Client: The target is a bacterial GAF domain-containing protein: MHINPERSDRPDYDLLVRQVTSVLEGERDLTANASQFSALVYDTLSSLNWAGFYFTVPSKKGEGQDLLVGPFQGKPACARIPFGRGVCGTTAVKRETIVVPDVHAFPGHIACDSASASEIVIPVIKDDKLIGVFDIDSPKPDRFSEEDRAGLEAMLAAFIAATDF

The starting binder is a nanobody: QVQLVESGGGLVQAGGSLRLSCAASRSDFSFIVMGWYRQAPGKQRELVADIWKGGWIRYADSVKGRFTIARDNAKNTAYLQMNSLKPEDTAVYYCNAILDDDYATLLWGQGTQVTVSS

Computed backbone of the complex, before any changes:
């Protein structure tokens, strides 16, 4: 039997949340689940050039915090991003999802991959603790709609529920 | 220690305008972003608008086309011009800002009441 799936630029997020739950069933390890979640997002959504985690760590330069790259799909990226820098660093401080329709208009943009044109960054929060952020880039401008934001937040919530931190 | 002070709130009839101001207590700091959040009774605090270093601006969908945010870097002040006000805009409006320092410190003002009567 041949299945003709819908185009992935209009994902069925209810189905994808169930797929996250199924793929992560039986394993609670952060590295394993973050790797699987990044791969699932990268494989199922169209027009992405990066999907991955950054995790909160102490700053290398003194007091404060940085984001350190975790499991991801895509080309090599910036290994470390200070809090407050770039979309990811500001998401960590604001603790709210930031959708950037045009990364080249974002002040202090960190150009880790020159192919990116739009971005969404979602904070990873468990029990009021900022674990890190989940970052998704696209080479298409304005790739991430309000529906995408809500759906991706729901998928990330399923990942958080399945994972020990 | 930097403090944020809001002003310009008050009571206004539907369709009216208000201009909120948020001034930093010192001018020797730079901010990554300055903005406004609001909280109506029984609701979660939500973003209204923010303006980032370099001029990038975000607006909540509910206020696009009616509200305008600007910043005066010389005065370390952000302004929110609120036009065509509706009763659903009634809330406490909070200024916030992120310092451009090693900690990226997040600051909140004490809030100013905006009440829109029908």
């Amino acid at each position: 039997m041949h299945i003709n799936p819908e185009r992935s630029d209009r994902p069925d997020y209810d189905l994808l949340v169930r797929q996250v739950t199924s793929v992560l069933e039986g394993e609670r390890d952060l590295t394993a689940n973050a790797s699987q979640f990044s791969a699932l997002v990268y494989d199922t959504l169209s027009s992405l050039n990066w999907a991955g985690f950054y995790f909160t760590v102490p700053s290398k330069k003194g007091e404060g915090q940085d984001l350190l790259v975790g499991p991801f799909q895509g080309k090599p990226a910036c290994a470390r991003i200070p809090f407050g820098r770039g979309v990811c660093g500001t998401t960590a401080v604001k603790r709210e999802t930031i959708v950037v329709p045009d990364v080249h208009a974002f002040p202090g943009h960190i150009a880790c991959d020159s192919a990116s044109a739009s971005e969404i960054v979602i904070p990873v929060i468990k029990d009021d603790k900022l674990i890190g952020v989940f970052d998704i880039d696209s080479p298409k401008p304005d790739r991430f709609s309000e529906e995408d934001r809500a759906g991706l937040e729901a998928m990330l919530a399923a990942f958080i529920a399945a994972t020990d931190f | 220690q930097v403090q944020l002070v809001e002003s310009g709130g008050g009571l206004v009839q539907a369709g009216g305008s208000l201009r909120l101001s948020c001034a930093a207590s010192r001018s020797d700091f730079s901010f990554i972003v300055m903005g406004w959040y609001r909280q109506a009774p029984g609701k979660q605090r939500e973003l209204v608008a923010d303006i980032w270093k370099g001029g990038w601006i975000r607006y909540a969908d509910s206020v696009k086309g009616r509200f305008t945010i600007a910043r005066d870097n010389a005065k370390n002040t952000a302004y929110l011009q609120m036009n065509s006000l509706k009763p659903e805009d009634t809330a406490v409006y909070y200024c916030n800002a992120i310092l451009d320092d090693d900690y990226a410190t997040l600051l909140w003002g004490q809030g100013t009441q905006v009440t829109v009567s029908s």

Where do they meet?

Consultant: At a patch where the target's K94 and E96 lie beside a largely nonpolar surface that includes V93, I98, V100, F106 and P107. Target loops carrying F83, G84 and R85, and E63 and G64, also take part. The nanobody uses all three CDRs plus framework Y37. Numbering runs sequentially along each chain, without an antibody scheme. Every verdict on binding here comes from a computed assessment of a modelled interface, so neither structures nor outcomes are measured.

Client: The first mutant is A104->G, in CDR3. The alanine just grazes the target's F83, G84 and V93. What happens?

Consultant: It ranks lower than the starting design, which remains the incumbent, the best design so far. The mutant has no reliable binding pose. Glycine removes a methyl group and frees the backbone, so it may leave CDR3 too loose.

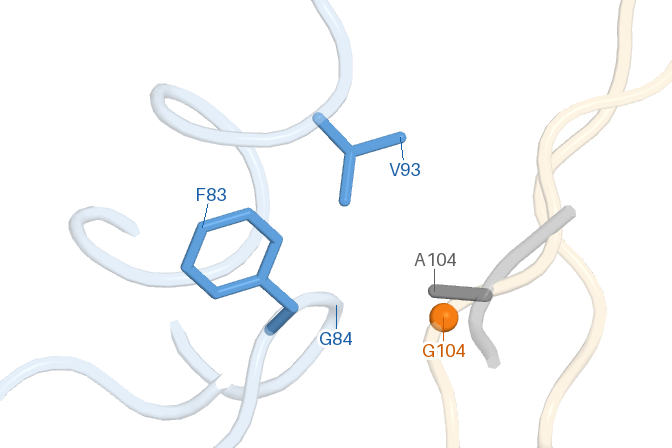
A104->G near target F83, G84 and V93, with the old side chain in gray, the new residue in orange and target residues in blue. Here and below, any dashes link polar atoms that lie close in one sampled model; a bond that most other predictions lack is treated as absent in the text.

Client: In CDR2, R58 forms a salt bridge with target E96 but also lies near the like charge of target K94. What about R58->Y?

Consultant: Predicted affinity falls sharply, and the nanobody's placement becomes uncertain. A neutral tyrosine would remove both the repulsion and the salt bridge, and the bridge is probably worth more.

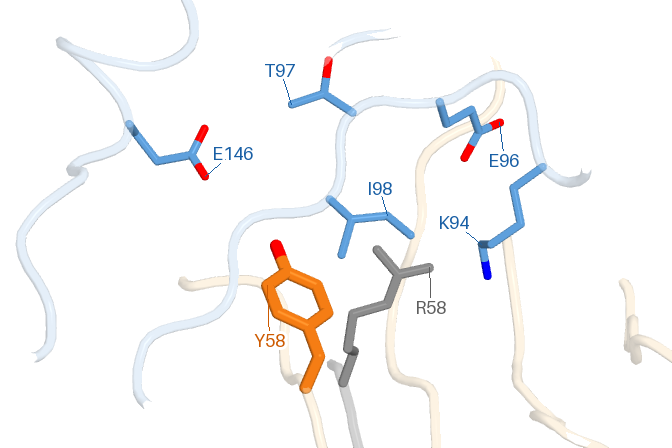
R58->Y with target K94, E96, T97 and I98.

Client: Suppose the alanine beside target F83, G84 and V93 gets larger, with A104->L?

Consultant: That mutant ranks far lower. No dependable pose emerges to show new contacts, but a branched leucine may need more room than this spot offers.

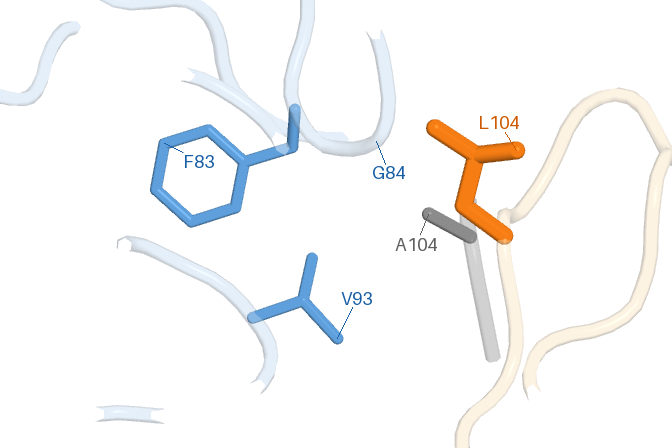
A104->L laid onto the earlier design's pose, beside target F83, G84 and V93.

Client: Y103 in CDR3 hydrogen-bonds to target E63 and rests against E63 and G64. How does Y103->D fare?

Consultant: Predicted affinity is essentially unchanged, and the mutation is not kept. The aspartate only brushes those two residues, while binder N96 gains a hydrogen bond to target K94. Either the tyrosine contributes little or the new bond offsets its loss.

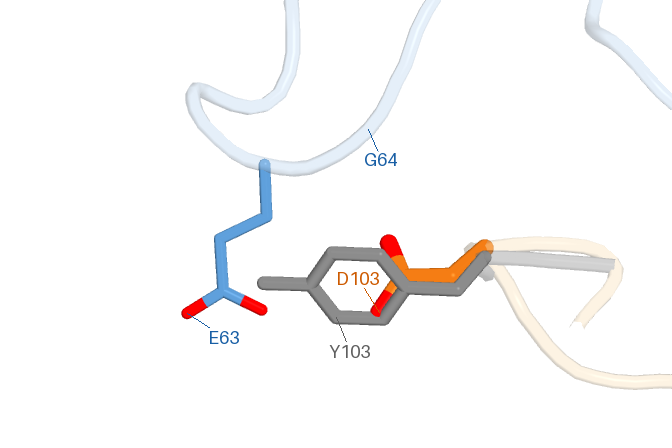
Y103->D with target E63 and G64.

Client: And R58->T, putting a small polar residue in place of the arginine paired with target E96?

Consultant: It is predicted to destabilize the complex greatly, and no convincing arrangement is found. Threonine is short and uncharged. With both a large and a small neutral replacement faring badly, the long, positive side chain looks important.

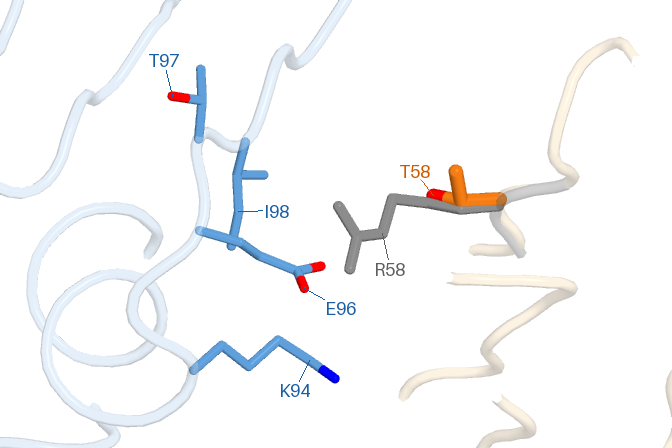
R58->T overlaid on the earlier design's pose, with target K94, E96, T97 and I98.

Client: A104->M puts a flexible chain where alanine skims target F83, G84 and V93. What is the result?

Consultant: A steep fall in predicted affinity, with no trustworthy pose. Flexibility does not seem to make up for bulk. Taken with glycine and leucine, this suggests that alanine is small enough to fit while still restraining the loop.

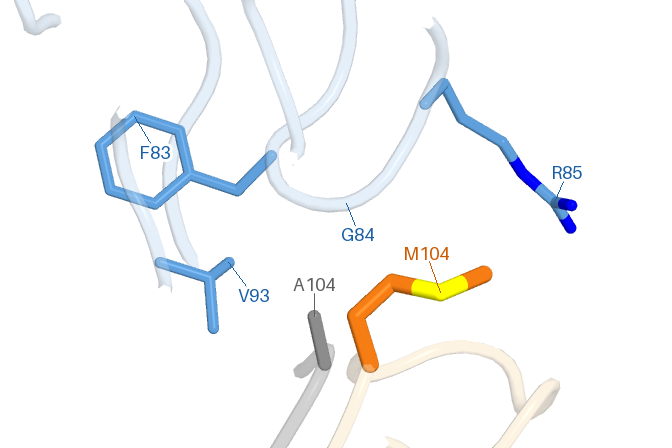
A104->M among target F83, G84, R85 and V93.

Client: L106, also in CDR3, makes only faint contact with target V93. What does L106->W do?

Consultant: It is predicted to diminish binding severely. The mutant cannot be placed with confidence, perhaps because the broad indole ring does not fit beside that valine.

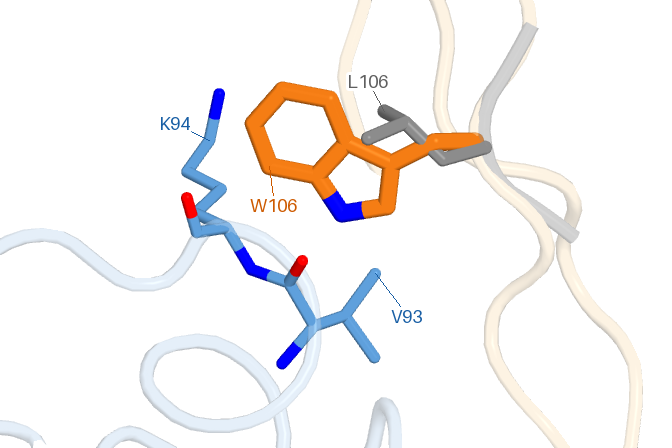
L106->W laid onto the earlier design's pose, near target V93 and K94.

Client: W56 in CDR2 lies against target V100, F106 and P107. How about W56->Y?

Consultant: This ranks far below the incumbent, and its pose is unresolved. Tyrosine is still aromatic, but its smaller ring and polar hydroxyl probably cover that nonpolar patch less well.

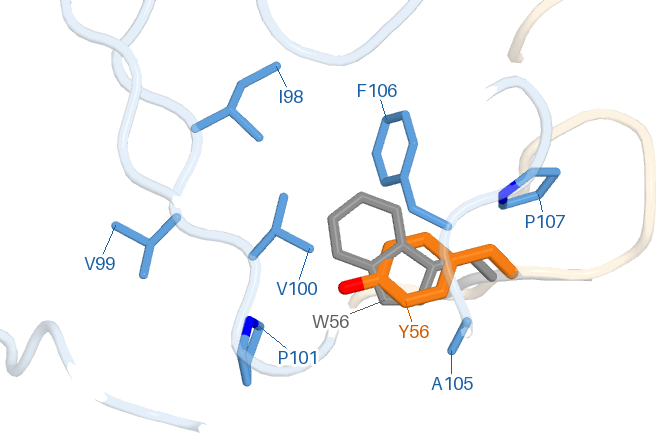
W56->Y facing the target surface around V100, A105, F106 and P107.

Client: And W56->I, with an aliphatic side chain facing the same three target residues?

Consultant: Predicted affinity again falls a long way, without a credible pose. Being hydrophobic is apparently not enough. Both replacements point to a need for tryptophan's wide, flat surface.

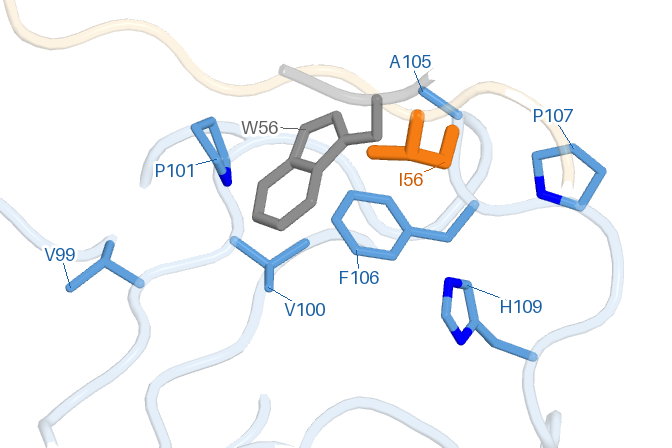
W56->I with nearby target residues, including V100, P101, F106 and P107.

Client: What of L106->F, at the leucine that lightly touches target V93?

Consultant: The complex is predicted to be much less stable, and its geometry is uncertain. Phenylalanine is smaller than tryptophan, but either rigid ring may be the wrong shape for this space.

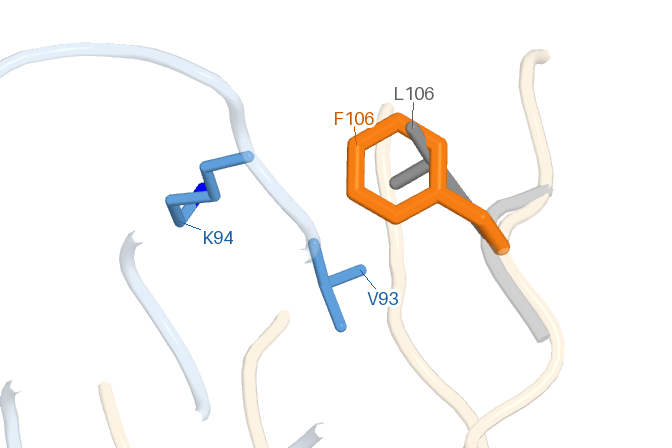
L106->F superimposed on the earlier design's pose, with target V93 and K94.

Client: W52 in CDR2 nestles among the target's T90, K94, I98, F106 and P107. What follows from W52->R?

Consultant: A large drop in predicted affinity, with no well-defined pose. Arginine would give up the ring's packing and bring a positive charge close to target K94. Either could account for the drop.

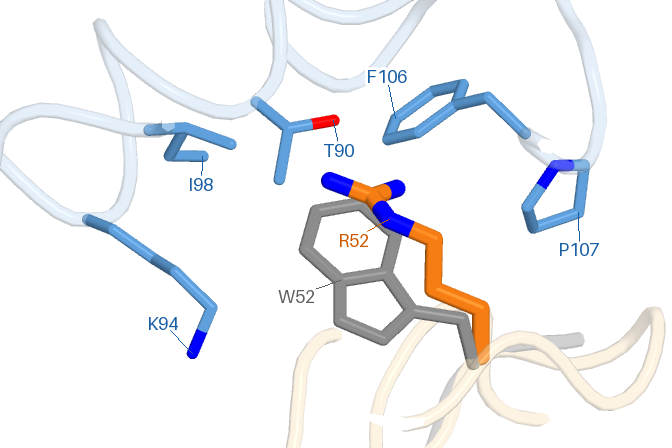
W52->R laid onto the earlier design's pose, among target T90, K94, I98, F106 and P107.

Client: V33 in CDR1 sits against target K94. V33->I adds a single carbon. How does it compare?

Consultant: It ranks much lower and yields no reliable contacts. That lysine also pairs with binder D50 and hydrogen-bonds to binder Y37, so a little extra bulk might disturb a closely fitted cluster.

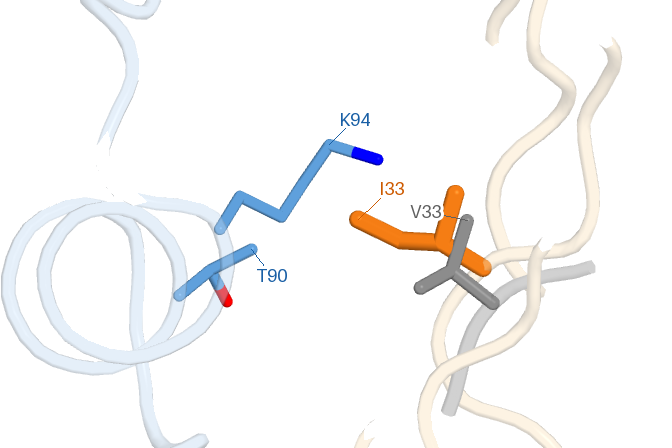
V33->I beside target T90 and K94.

Client: Its CDR1 neighbour I32 rests on target G84. What about I32->L?

Consultant: Predicted affinity rises sharply, and this mutant becomes the incumbent. Leucine still rests on G84, and the differences appear elsewhere. Binder R58 now packs against target I98, and binder A104 against target F83, while binder W52 loses its packing with target K94, and binder W56 with target P107. Moving the side chain's branch away from the backbone may let the nanobody seat better, though the contacts alone do not explain so large a gain.

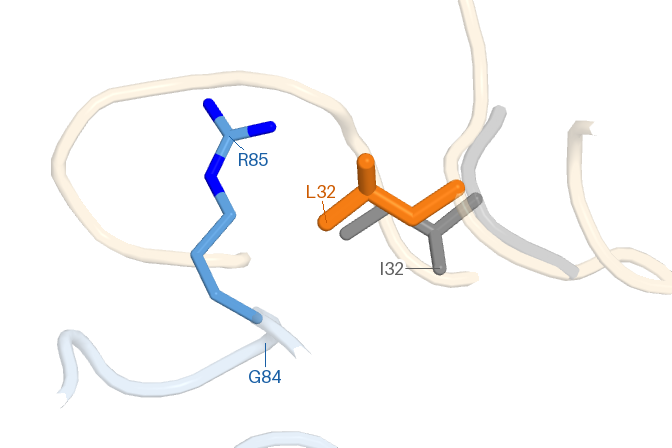
I32->L with target G84 and R85.

Client: With L32 carried forward, consider the same swap in CDR3, I98->L. The binder's I98 contacts target V93 and K94.

Consultant: Here it is predicted to diminish binding greatly, leaving no clear pose. Isoleucine's shape probably suits the valine and the lysine's nonpolar stem. The same exchange of isomers can have opposite effects at different positions.

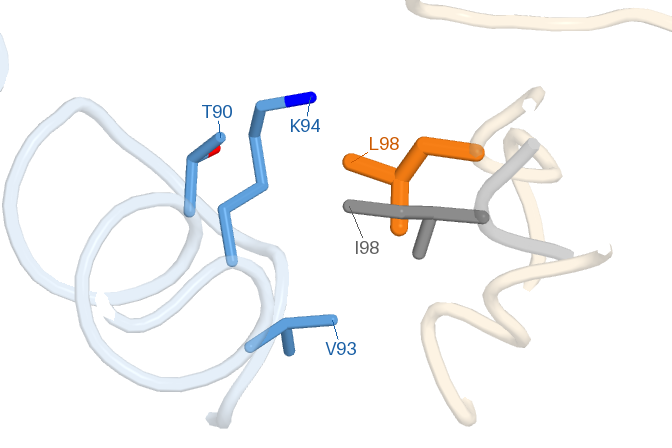
Binder I98->L with target T90, V93 and K94.

Client: What if the new leucine on target G84 becomes aromatic, with L32->F?

Consultant: That ranks far lower than the incumbent. Phenylalanine still lies against G84, so the contacts offer little explanation. Isoleucine, leucine and phenylalanine all reach this glycine, which suggests that the exact fit against the target's backbone is what matters.

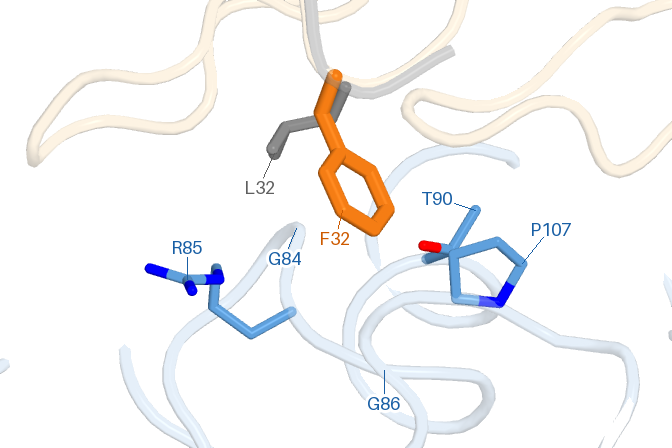
L32->F near target G84, R85, G86, T90 and P107.

Client: K53 in CDR2 only just reaches target P107. What does reversing its charge with K53->E do?

Consultant: It is predicted to boost binding, and the incumbent is now I32->L/K53->E. The glutamate forms a salt bridge with target R85, although binder W56 loses its packing against target A105. The likely gain comes from offering that arginine an opposite charge in place of a like one.

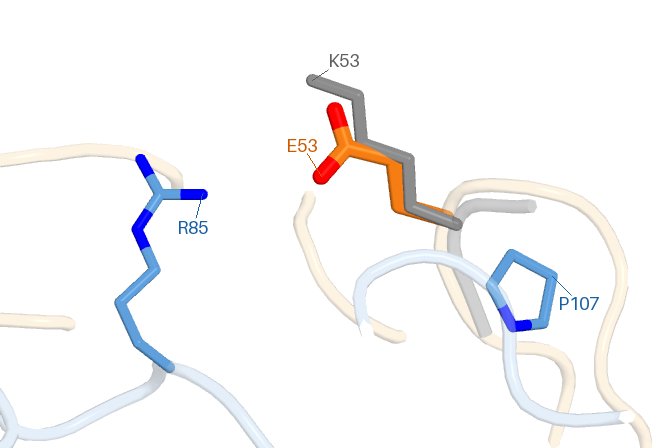
K53->E with target R85 and P107.

Client: Next door, binder G54 also has a glancing contact with target P107. How does G54->Y do?

Consultant: Predicted affinity falls steeply, so glycine stays. The tyrosine does pack against P107, which shows that an added contact need not help. The CDR2 turn may depend on backbone angles that glycine adopts most easily.

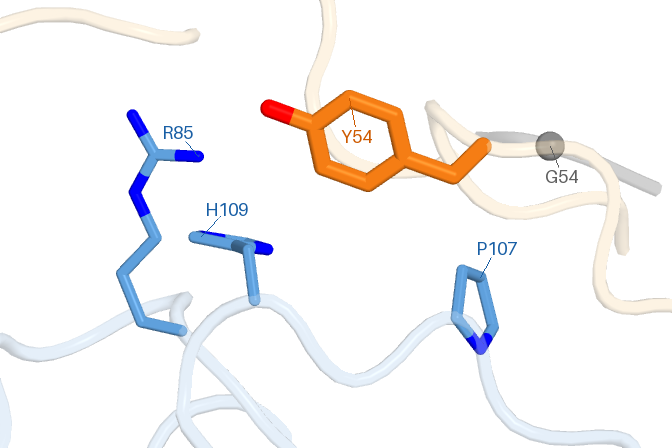
G54->Y beside target R85, P107 and H109.

Client: In the incumbent, L106 sits against target V93. What is the effect of L106->G?

Consultant: It is predicted to destabilize the complex substantially. Glycine keeps no consistent contact with the target, and a new hydrogen bond from binder N96 to target K94 does not compensate. Since both aromatic replacements also ranked far lower earlier, this position seems to need a medium-sized aliphatic side chain.

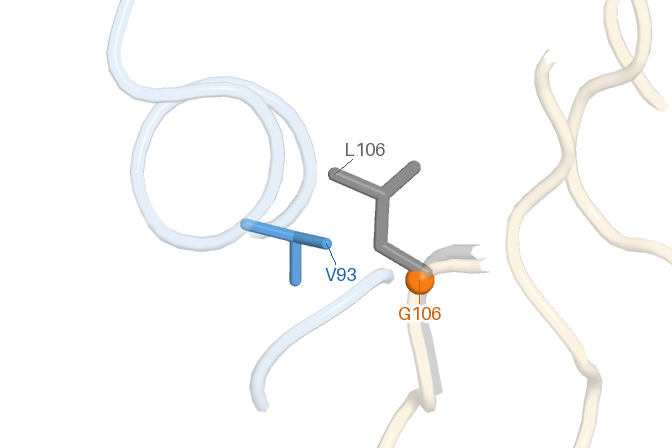
L106->G with target V93.

Client: Which design comes out best overall?

Consultant: The one carrying I32->L/K53->E, which ranks far higher than the start and has a confidently predicted interface. Its sequence is: QVQLVESGGGLVQAGGSLRLSCAASRSDFSFLVMGWYRQAPGKQRELVADIWEGGWIRYADSVKGRFTIARDNAKNTAYLQMNSLKPEDTAVYYCNAILDDDYATLLWGQGTQVTVSS

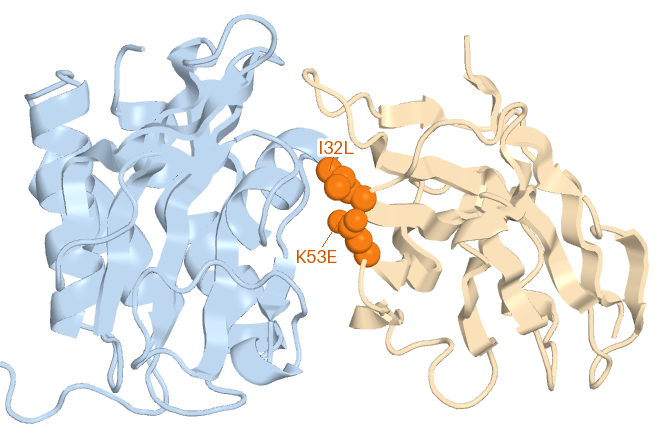
The whole final complex, with the target in pale blue, the binder in pale orange and the side chains from I32->L/K53->E as orange spheres.

Client: So what does this target want from a binder?

Consultant: The predictions favor broad aromatic cover for its nonpolar patch. Binder W52 lies on target V87, T90, I98 and F106, and binder W56 on target V100, F106 and, in the final model, P107 again. Around that patch they favor complementary charges: binder D50 with target K94, binder R58 with target E96, and binder E53 and D100 with target R85. Binder Y37 adds hydrogen bonds to target K94 and E96. The roles of Y37, D50 and D100 rest on modelled contacts alone, since no mutant changes them.

Elsewhere, they favor aliphatic side chains of a particular size and shape: binder L32 on target G84, V33 on target K94, I98 and L106 on target V93, and A104 on target F83. Binder position 103 looks more tolerant, at least of aspartate.

On the binder, the predictions argue against replacing either CDR2 tryptophan, neutralizing R58, adding bulk at 33, 54 or 104, putting rings at 32 or 106, or trimming 104 or 106 to glycine. Even leucine and isoleucine are not interchangeable here, with leucine favored at binder position 32 and isoleucine at 98.